# Fitting an antibody to a putative phage-associated protein

The surface this antibody covers is a patchwork of helices, strands and loops, dotted with lysines, arginines and prolines. It belongs to a putative phage-associated protein from Pseudomonadota, possibly just one domain of it. Every structure and binding effect here is computed, not measured.

Target: MKVEIGKLFGRELLNFPPSDQLKIKNFIKHVQAHGLNNLEGRNKNSDNVPTDDKDFVKKVKLAQAHRLWHYHIGIVDYDMTKSFGDRTSEYVLHYKNELSPGELRIIDFSTHPPFRPPTPPYLEE

Starting Fv, heavy (VH) and light (VL) chains: VH: QVQLKQSDAELVKPGASVKISCKASGYTFTKFEMHWVKQKPEQGLDWIGYIYPGDGETKYNEKFKDKVTLTADKSSSTASMHLNSLTSEDSAVYFCKRKYFRIGYWGQGTTLTVSS VL: DILMTQSHKFMSTSVGDRVSITCKASQDIYDSVAWYQQKPGRSPKVLIYSGSIRFTGVPDRFTGSGSGTDFTLTISNVQSEDLTDYFCQQYYELLLTFGVGTKLELK

In silico complex, binder last:
């Protein structure tokens, strides 16, 4: 798959700790070679919001409007009590999944939990 | 280690122009947005805009678009804010702020006084 | 524009007390809020970001809470150096906006 980096996220990425930059670069290389197959971390469509979330409607609408997904990138570390492909981490990458024409754009980075979707400046570049 | 040193206080007459500077050290100047904020004691804080020194991209609050021009000099690691056509409403403390994720490091502030 | 409203411009307290400063956003901003302390003649100092995360070096008597539109900065065991100005800032959208501030004064 083709992988792009959002402008604002790209500026921030340069200032991540080197070990975190490497984890993100390894995710990019993996997606370029294998797409979204065989990812170590949990990878979810961001419209898959728990129905008891107080912001359910807003989160679902935002995720659907922007084709948002989030990937547990292993920052700070993976929860190794979970199996490969379902490992969670404290932080997630947010990306737009442009399946046609088979590309994605990494746009934001936040905690989960609590889940914070990408904010408008990061969505609108 | 990150330091933002702003230029000294300015006393200027109405109608003049002024340049307020912000010299950065302790980080790679071209890789971070430099934001500017206006503070009046009884009116709070206003975001003016930012410059990205790496490519010169600017974004302005519409409120300041015709008042302010932001520039950056890579060779001196200095961001500058130019204010034109000064009035008493421009009297304030002006801060530069380096964005770091969603927060920032602030300069010490520059007091601008516009007085006849 | 996202309006950030601090309903109390002044609040009186005593050393050792607990005080809560409120901030209301004009729309849902999730947790995209920061709290600042500012002493007279000084630049603002970040205390809390992402609604509840203390910045490095900030004493644990400062606690941020809330999400969506209603946010609170709580100061437990108020110290004499805490008697200064506090304001919120949203960073949900590009156009950053700030509360006008709350001055914490000795009762």
């Amino acid at each position: 798959m083709k992988v792009e980096i959002g402008k604002l996220f790209g500026r921030e990425l340069l200032n991540f700790p080197p070990s975190d930059q490497l984890k993100i670069k390894n995710f990019i290389k993996h997606v370029q070679a294998h797409g979204l197959n065989n990812l170590e971390g949990r990878n979810k469509n961001s419209d898959n919001v728990p129905t008891d979330d107080k912001d359910f409607v807003k989160k679902v609408k935002l995720a659907q409007a922007h084709r948002l997904w989030h990937y547990h990138i292993g920052i700070v570390d993976y929860d190794m009590t979970k199996s490969f492909g379902d490992r969670t981490s404290e932080y997630v990458l947010h990306y737009k999944n442009e399946l046609s024409p088979g590309e994605l754009r990494i746009i934001d980075f936040s905690t989960h939990p609590p889940f914070r979707p990408p904010t408008p400046p990061y969505l609108e570049e | 280690q990150v330091q933002l040193k702003q230029s000294d206080a300015e006393l200027v007459k109405p109608g003049a122009s002024v340049k307020i500077s912000c010299k950065a050290s302790g980080y790679t100047f071209t890789k971070f947005e430099m934001h500017w904020v206006k503070q009046k004691p009884e009116q709070g804080l206003d975001w003016i805009g930012y410059i990205y020194p790496g490519d010169g991209e600017t974004k302005y609050n519409e409120k300041f678009k015709d008042k302010v021009t932001l520039t950056a000099d890579k060779s001196s690691s200095t961001a500058s804010m130019h204010l034109n056509s000064l009035t008493s409403e421009d009297s304030a403390v002006y801060f530069c702020k380096r964005k770091y994720f969603r927060i920032g490091y602030w300069g010490q502030g520059t007091t601008l006084t516009v007085s006849s | 524009d996202i309006l950030m409203t601090q309903s109390h411009k002044f609040m009186s307290t005593s050393v050792g007390d607990r005080v809560s400063i409120t901030c209301k956003a004009s729309q849902d901003i999730y947790d995209s809020v920061a709290w600042y302390q500012q002493k007279p003649g000084r630049s603002p100092k970040v205390l809390i970001y992402s609604g509840s995360i203390r910045f490095t070096g900030v004493p644990d008597r400062f606690t941020g809470s809330g999400s969506g539109t209603d946010f609170t900065l709580t100061i437990s065991n108020v110290q004499s150096e805490d008697l200064t100005d506090y304001f919120c800032q949203q960073y949900y959208e590009l156009l950053l906006t700030f509360g006008v501030g709350t001055k914490l004064e000795l009762k």

Residues labelled heavy or light are the antibody's, numbered sequentially along each chain. Each variant is compared with the working design, the best so far.

## 1. Light L94N

Light L94, in CDR-L3, only grazes target P121. Asparagine here is predicted to be severely damaging, and the model finds no convincing binding arrangement. Such a faint contact does not explain so large a loss. Leucine stays.

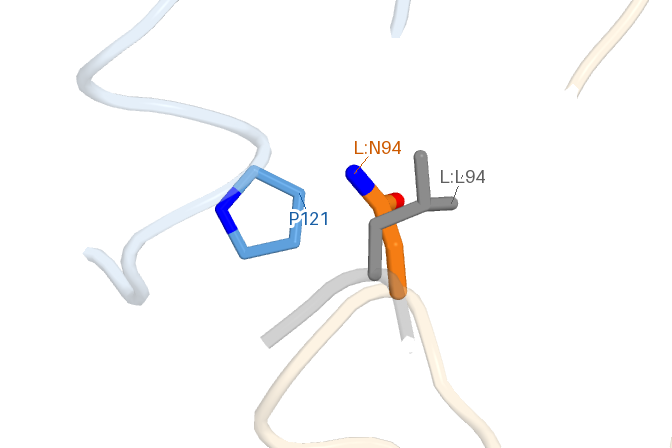
Light L94N beside target P121, with the old side chain gray, the new one orange and the target blue. These views use one predicted model apiece and draw its polar contacts as dashes; a bond that most other predictions lack is treated as absent in the text.

## 2. Light L96E

Light L96, also in CDR-L3, has no lasting contact with the target. The substitution is predicted to boost binding greatly and enters the working design.

Glutamate makes no stable target contact either, and some interactions disappear, including the salt bridge from heavy K99 to target E12. The contacts leave the gain unexplained.

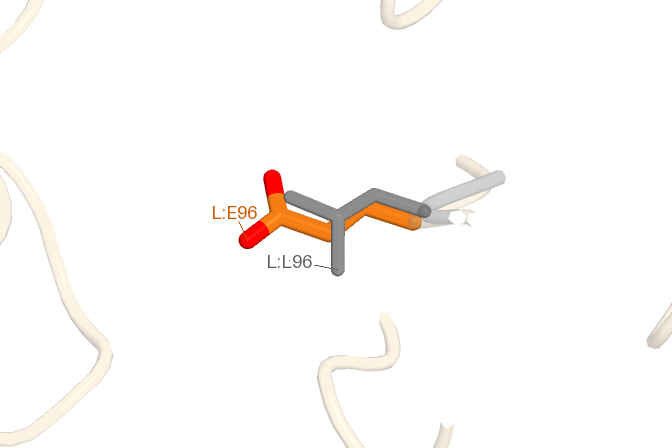
Light L96E, with no target residue close enough to draw.

## 3. Heavy F32W

Heavy F32, in CDR-H1, rests against target N15. With tryptophan, the antibody is less likely to bind, by the model, so phenylalanine remains.

The new ring still meets target N15, but neighboring heavy K31 loses its backbone hydrogen bond to that residue. The extra bulk may nudge the loop.

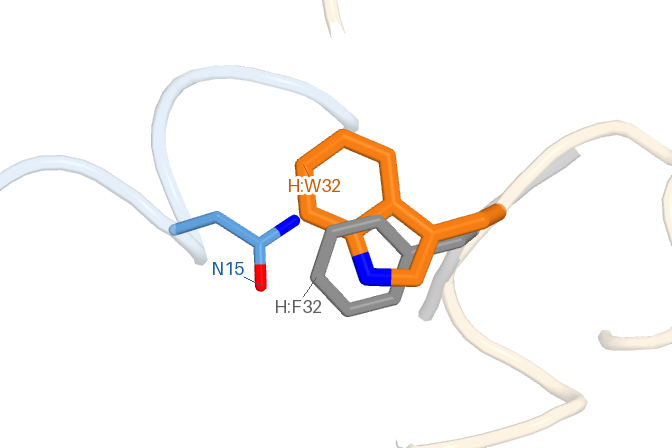
Heavy F32W next to target N15.

## 4. Heavy R102Q

Heavy R102, in CDR-H3, forms salt bridges with target E12 and D108, packs and hydrogen-bonds with target Y122, and lies near the like-charged target R116. The calculation disfavors glutamine, and arginine is kept.

Glutamine finds no consistent partner. Heavy Y100 picks up contacts with target E12, but these apparently cannot replace a positive charge between acidic residues.

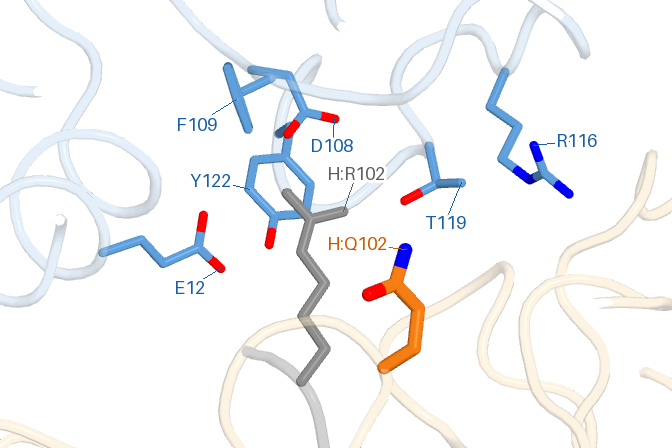
Heavy R102Q among target E12, D108, R116 and Y122.

## 5. Heavy R102Y

Next, tyrosine replaces the same arginine that bridges target E12 and D108. Predicted binding diminishes sharply, and the variant is dropped. No reliable complex emerges, suggesting that an aromatic ring cannot stand in for a long, charged side chain.

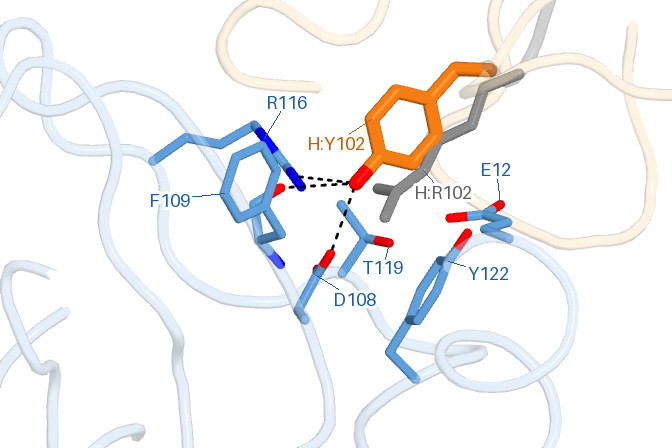
Heavy R102Y near target E12, D108 and Y122.

## 6. Heavy R102T

Threonine puts a short, branched side chain in place of that arginine and its salt bridges. This is predicted to be highly damaging, with the antibody's placement left uncertain. All three replacements remove the positive charge, a plausible shared cause. Heavy R102 stays.

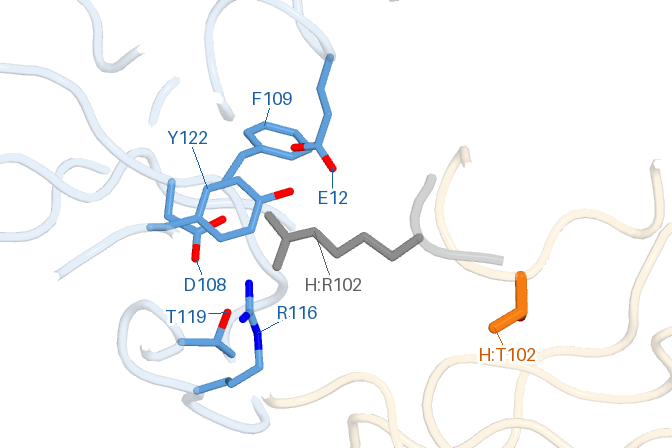
Heavy R102T, overlaid on the earlier design's pose, near target E12, D108 and Y122.

## 7. Light Y30W

Light Y30, in CDR-L1, lies against target K59, R116 and P117. Tryptophan is predicted to be advantageous and is carried forward.

It covers target K58, K59 and P117, its broader ring probably suiting the proline and the lysines' hydrocarbon stems. Light D28 and D31 gain salt bridges to target K58 and R116, respectively, although heavy R102 loses its bonds to target E12 and Y122.

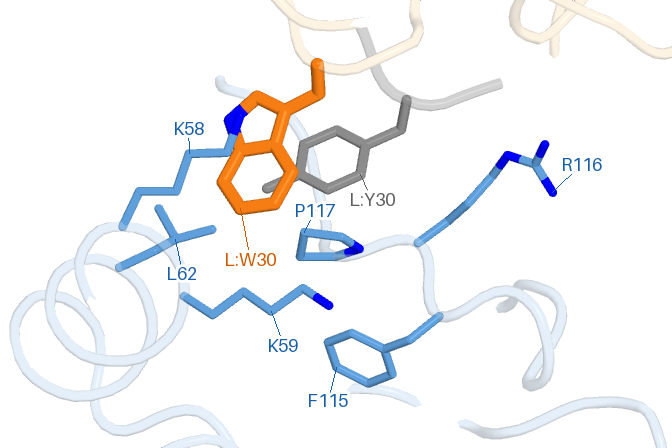
Light Y30W among target K58, K59, L62 and P117.

## 8. Light D31Y

Light D31, next along the loop, now forms a salt bridge with target R116. The calculation favors tyrosine, which joins the working design.

The ring packs against target P114 and R116. In CDR-L2, light S52 gains a hydrogen bond to target R116, and light I53 settles against target T111 and R116. Enclosing this arginine seems worth more than pairing with its charge.

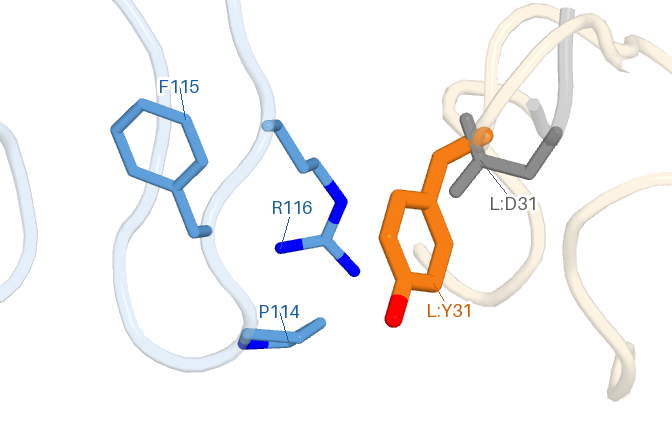
Light D31Y beside target P114, F115 and R116.

## 9. Light D28T

Light D28, in CDR-L1, pairs with the charge of target K58. The threonine variant is far less likely to bind, by the model, and is set aside.

Threonine merely brushes the lysine. Losing the salt bridge probably accounts for the drop, which a new hydrogen bond from light S67 to target K54 does not offset.

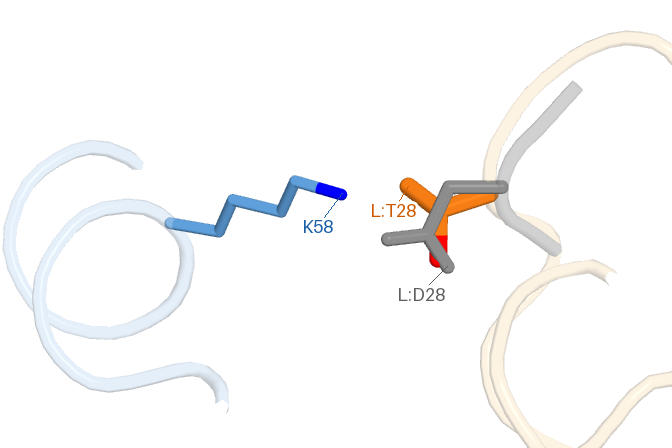
Light D28T facing target K58.

## 10. Light I53L

Light I53 sits against target T111 and R116. Leucine is predicted to be tolerated, with no clear gain, so isoleucine remains. Both residues touch the same partners, suggesting that either hydrophobic shape fits.

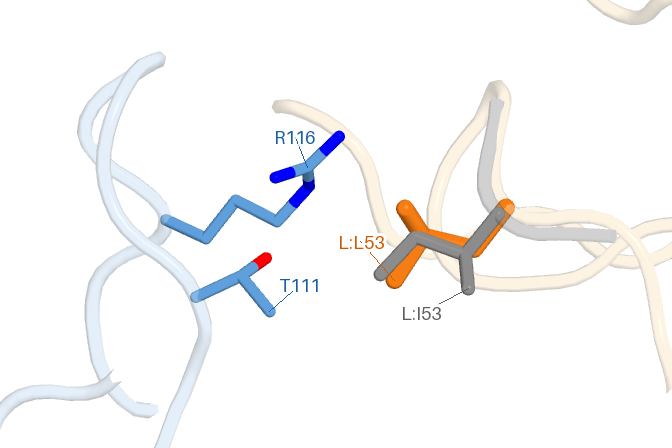
Light I53L against target T111 and R116.

## 11. Light Y31V

Light Y31 spans target P114 and R116. Valine is predicted to diminish binding greatly, and tyrosine is retained.

Valine touches only the arginine, which also loses its hydrogen bonds with light S50 and S52. Hydrophobicity alone appears insufficient; the ring's reach probably matters.

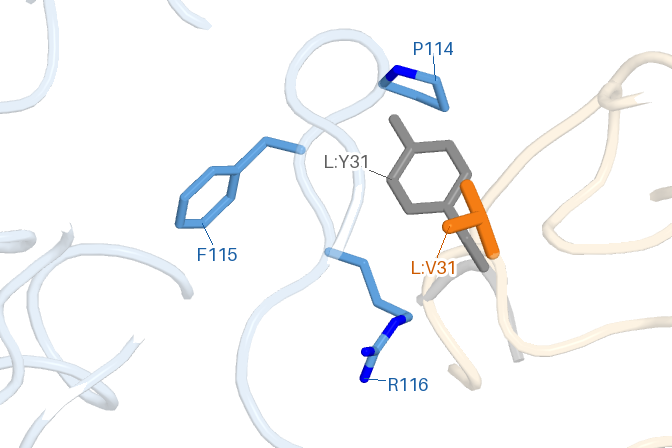
Light Y31V near target P114, F115 and R116.

## 12. Heavy E33K

Heavy E33, in CDR-H1, makes a salt bridge with target R11. Reversing its charge is strongly disfavored by the calculation, so glutamate stays.

Lysine puts a positive charge beside that arginine, and the antibody shifts, presumably through repulsion. Heavy E57 loses its bridge to target K7, and light Y31 leaves target P114.

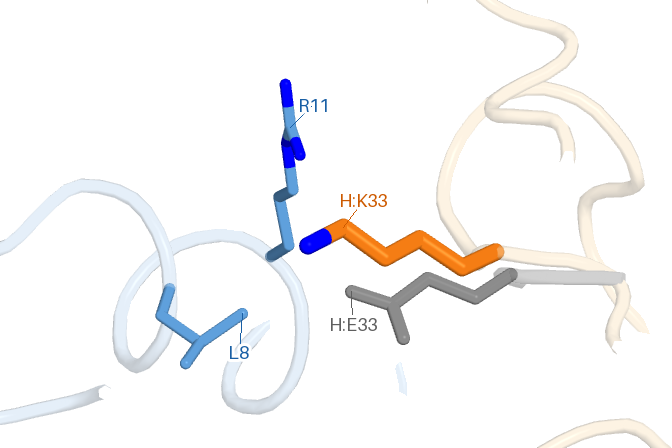
Heavy E33K beside target L8 and R11.

## 13. Light S50E

Light S50, in CDR-L2, touches target R116 and shares a backbone hydrogen bond with it. Predicted binding is essentially unchanged with glutamate, and serine is kept.

Both contacts persist, but no salt bridge forms. A backbone bond can survive a change of side chain, which may explain the indifference.

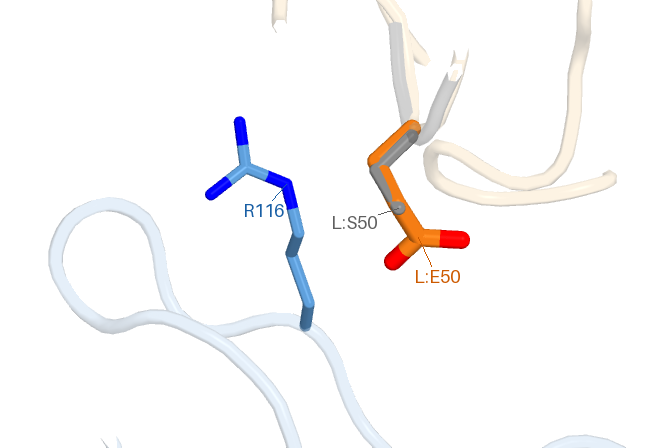
Light S50E next to target R116.

## 14. Light W30Y

Light W30 now covers target K58, K59, L62 and P117. Returning to tyrosine is predicted to be very damaging, so tryptophan stays.

Tyrosine holds only target P117. As in variant 7, the larger ring appears better able to stretch from that proline to the target's helix.

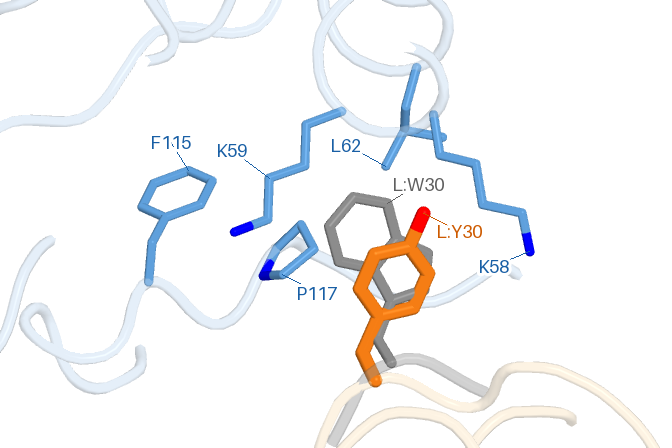
Light W30Y among target K58, K59, L62 and P117.

## 15. Heavy F32Y

Tyrosine adds a hydroxyl to heavy F32, the ring resting on target N15. The calculation treats this as neutral, and phenylalanine remains. The contact survives, suggesting that a similarly sized ring fits more readily than tryptophan.

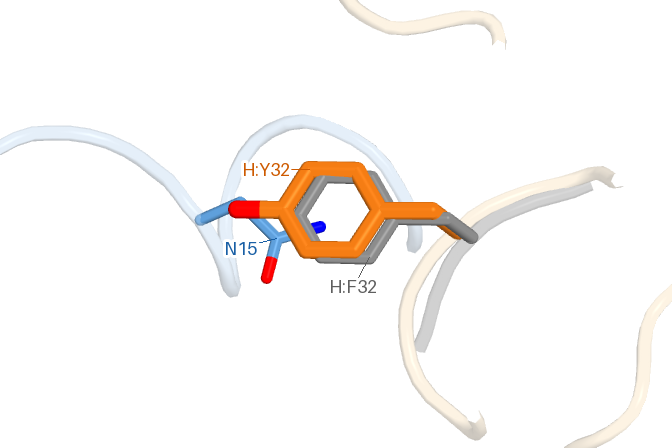
Heavy F32Y next to target N15.

## 16. Light Y92M

Light Y92, in CDR-L3, packs against target T119 and P120 and has a backbone hydrogen bond with the threonine. Methionine makes binding much less likely, by the model, and is not adopted.

The complex cannot be modelled with confidence. A flexible chain may be a poor substitute for a flat ring against proline.

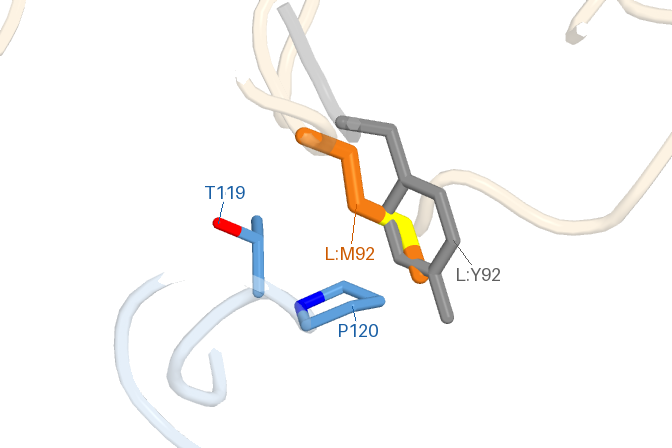
Light Y92M, overlaid on the earlier design's pose, near target T119 and P120.

## 17. Heavy Y100F

Heavy Y100, in CDR-H3, leans on target N15. Removing its hydroxyl is predicted to be tolerated without clear benefit, so tyrosine stays.

Phenylalanine touches target E12, N15 and F16, while heavy F101 loses contact with target F16. The gains and losses may simply cancel.

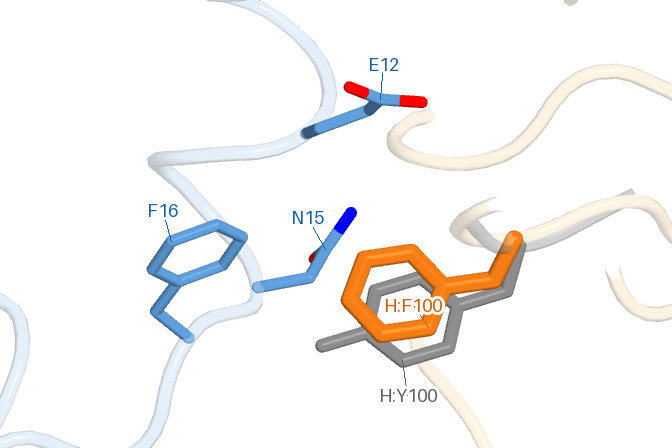
Heavy Y100F among target E12, N15 and F16.

## What this target wants

The best design is variant 8, combining light L96E, Y30W and D31Y. It has a confidently modelled interface and is predicted to bind far better than the starting antibody.

Final sequence: VH: QVQLKQSDAELVKPGASVKISCKASGYTFTKFEMHWVKQKPEQGLDWIGYIYPGDGETKYNEKFKDKVTLTADKSSSTASMHLNSLTSEDSAVYFCKRKYFRIGYWGQGTTLTVSS VL: DILMTQSHKFMSTSVGDRVSITCKASQDIWYSVAWYQQKPGRSPKVLIYSGSIRFTGVPDRFTGSGSGTDFTLTISNVQSEDLTDYFCQQYYELLETFGVGTKLELK

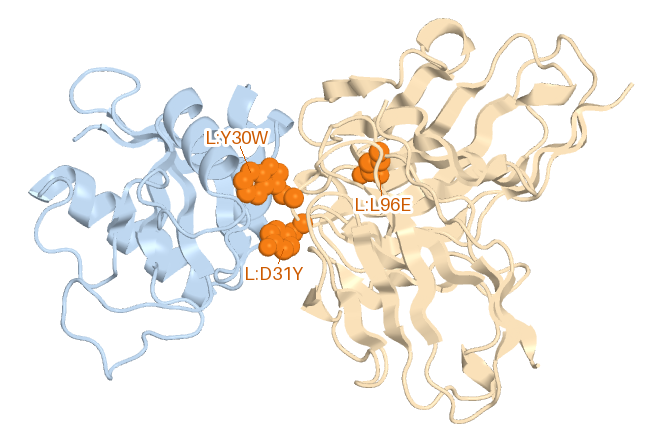
The final complex, with the target pale blue, the antibody pale orange and the changed side chains as orange spheres.

On the light chain, the predictions favor broad aromatics over the target's prolines and long basic side chains: light W30 across target K58, K59, L62 and P117, light Y31 on target P114 and R116, and light Y92 on target T119 and P120. They also favor light L94 and E96, for reasons the contacts do not reveal.

Elsewhere, the calculations favor complementary charges: light D28 for target K58, heavy R102 for target D108, and heavy E33 for target R11. Heavy D55 and E57 also pair with that arginine, though neither is tested.

The model allows phenylalanine or tyrosine at heavy 32 and 100, isoleucine or leucine at light 53, and serine or glutamate at light 50. It argues against shrinking or removing the rings at light 30, 31 and 92, neutralizing light D28 or heavy R102, putting tryptophan at heavy 32, and facing target R11 with a positive charge.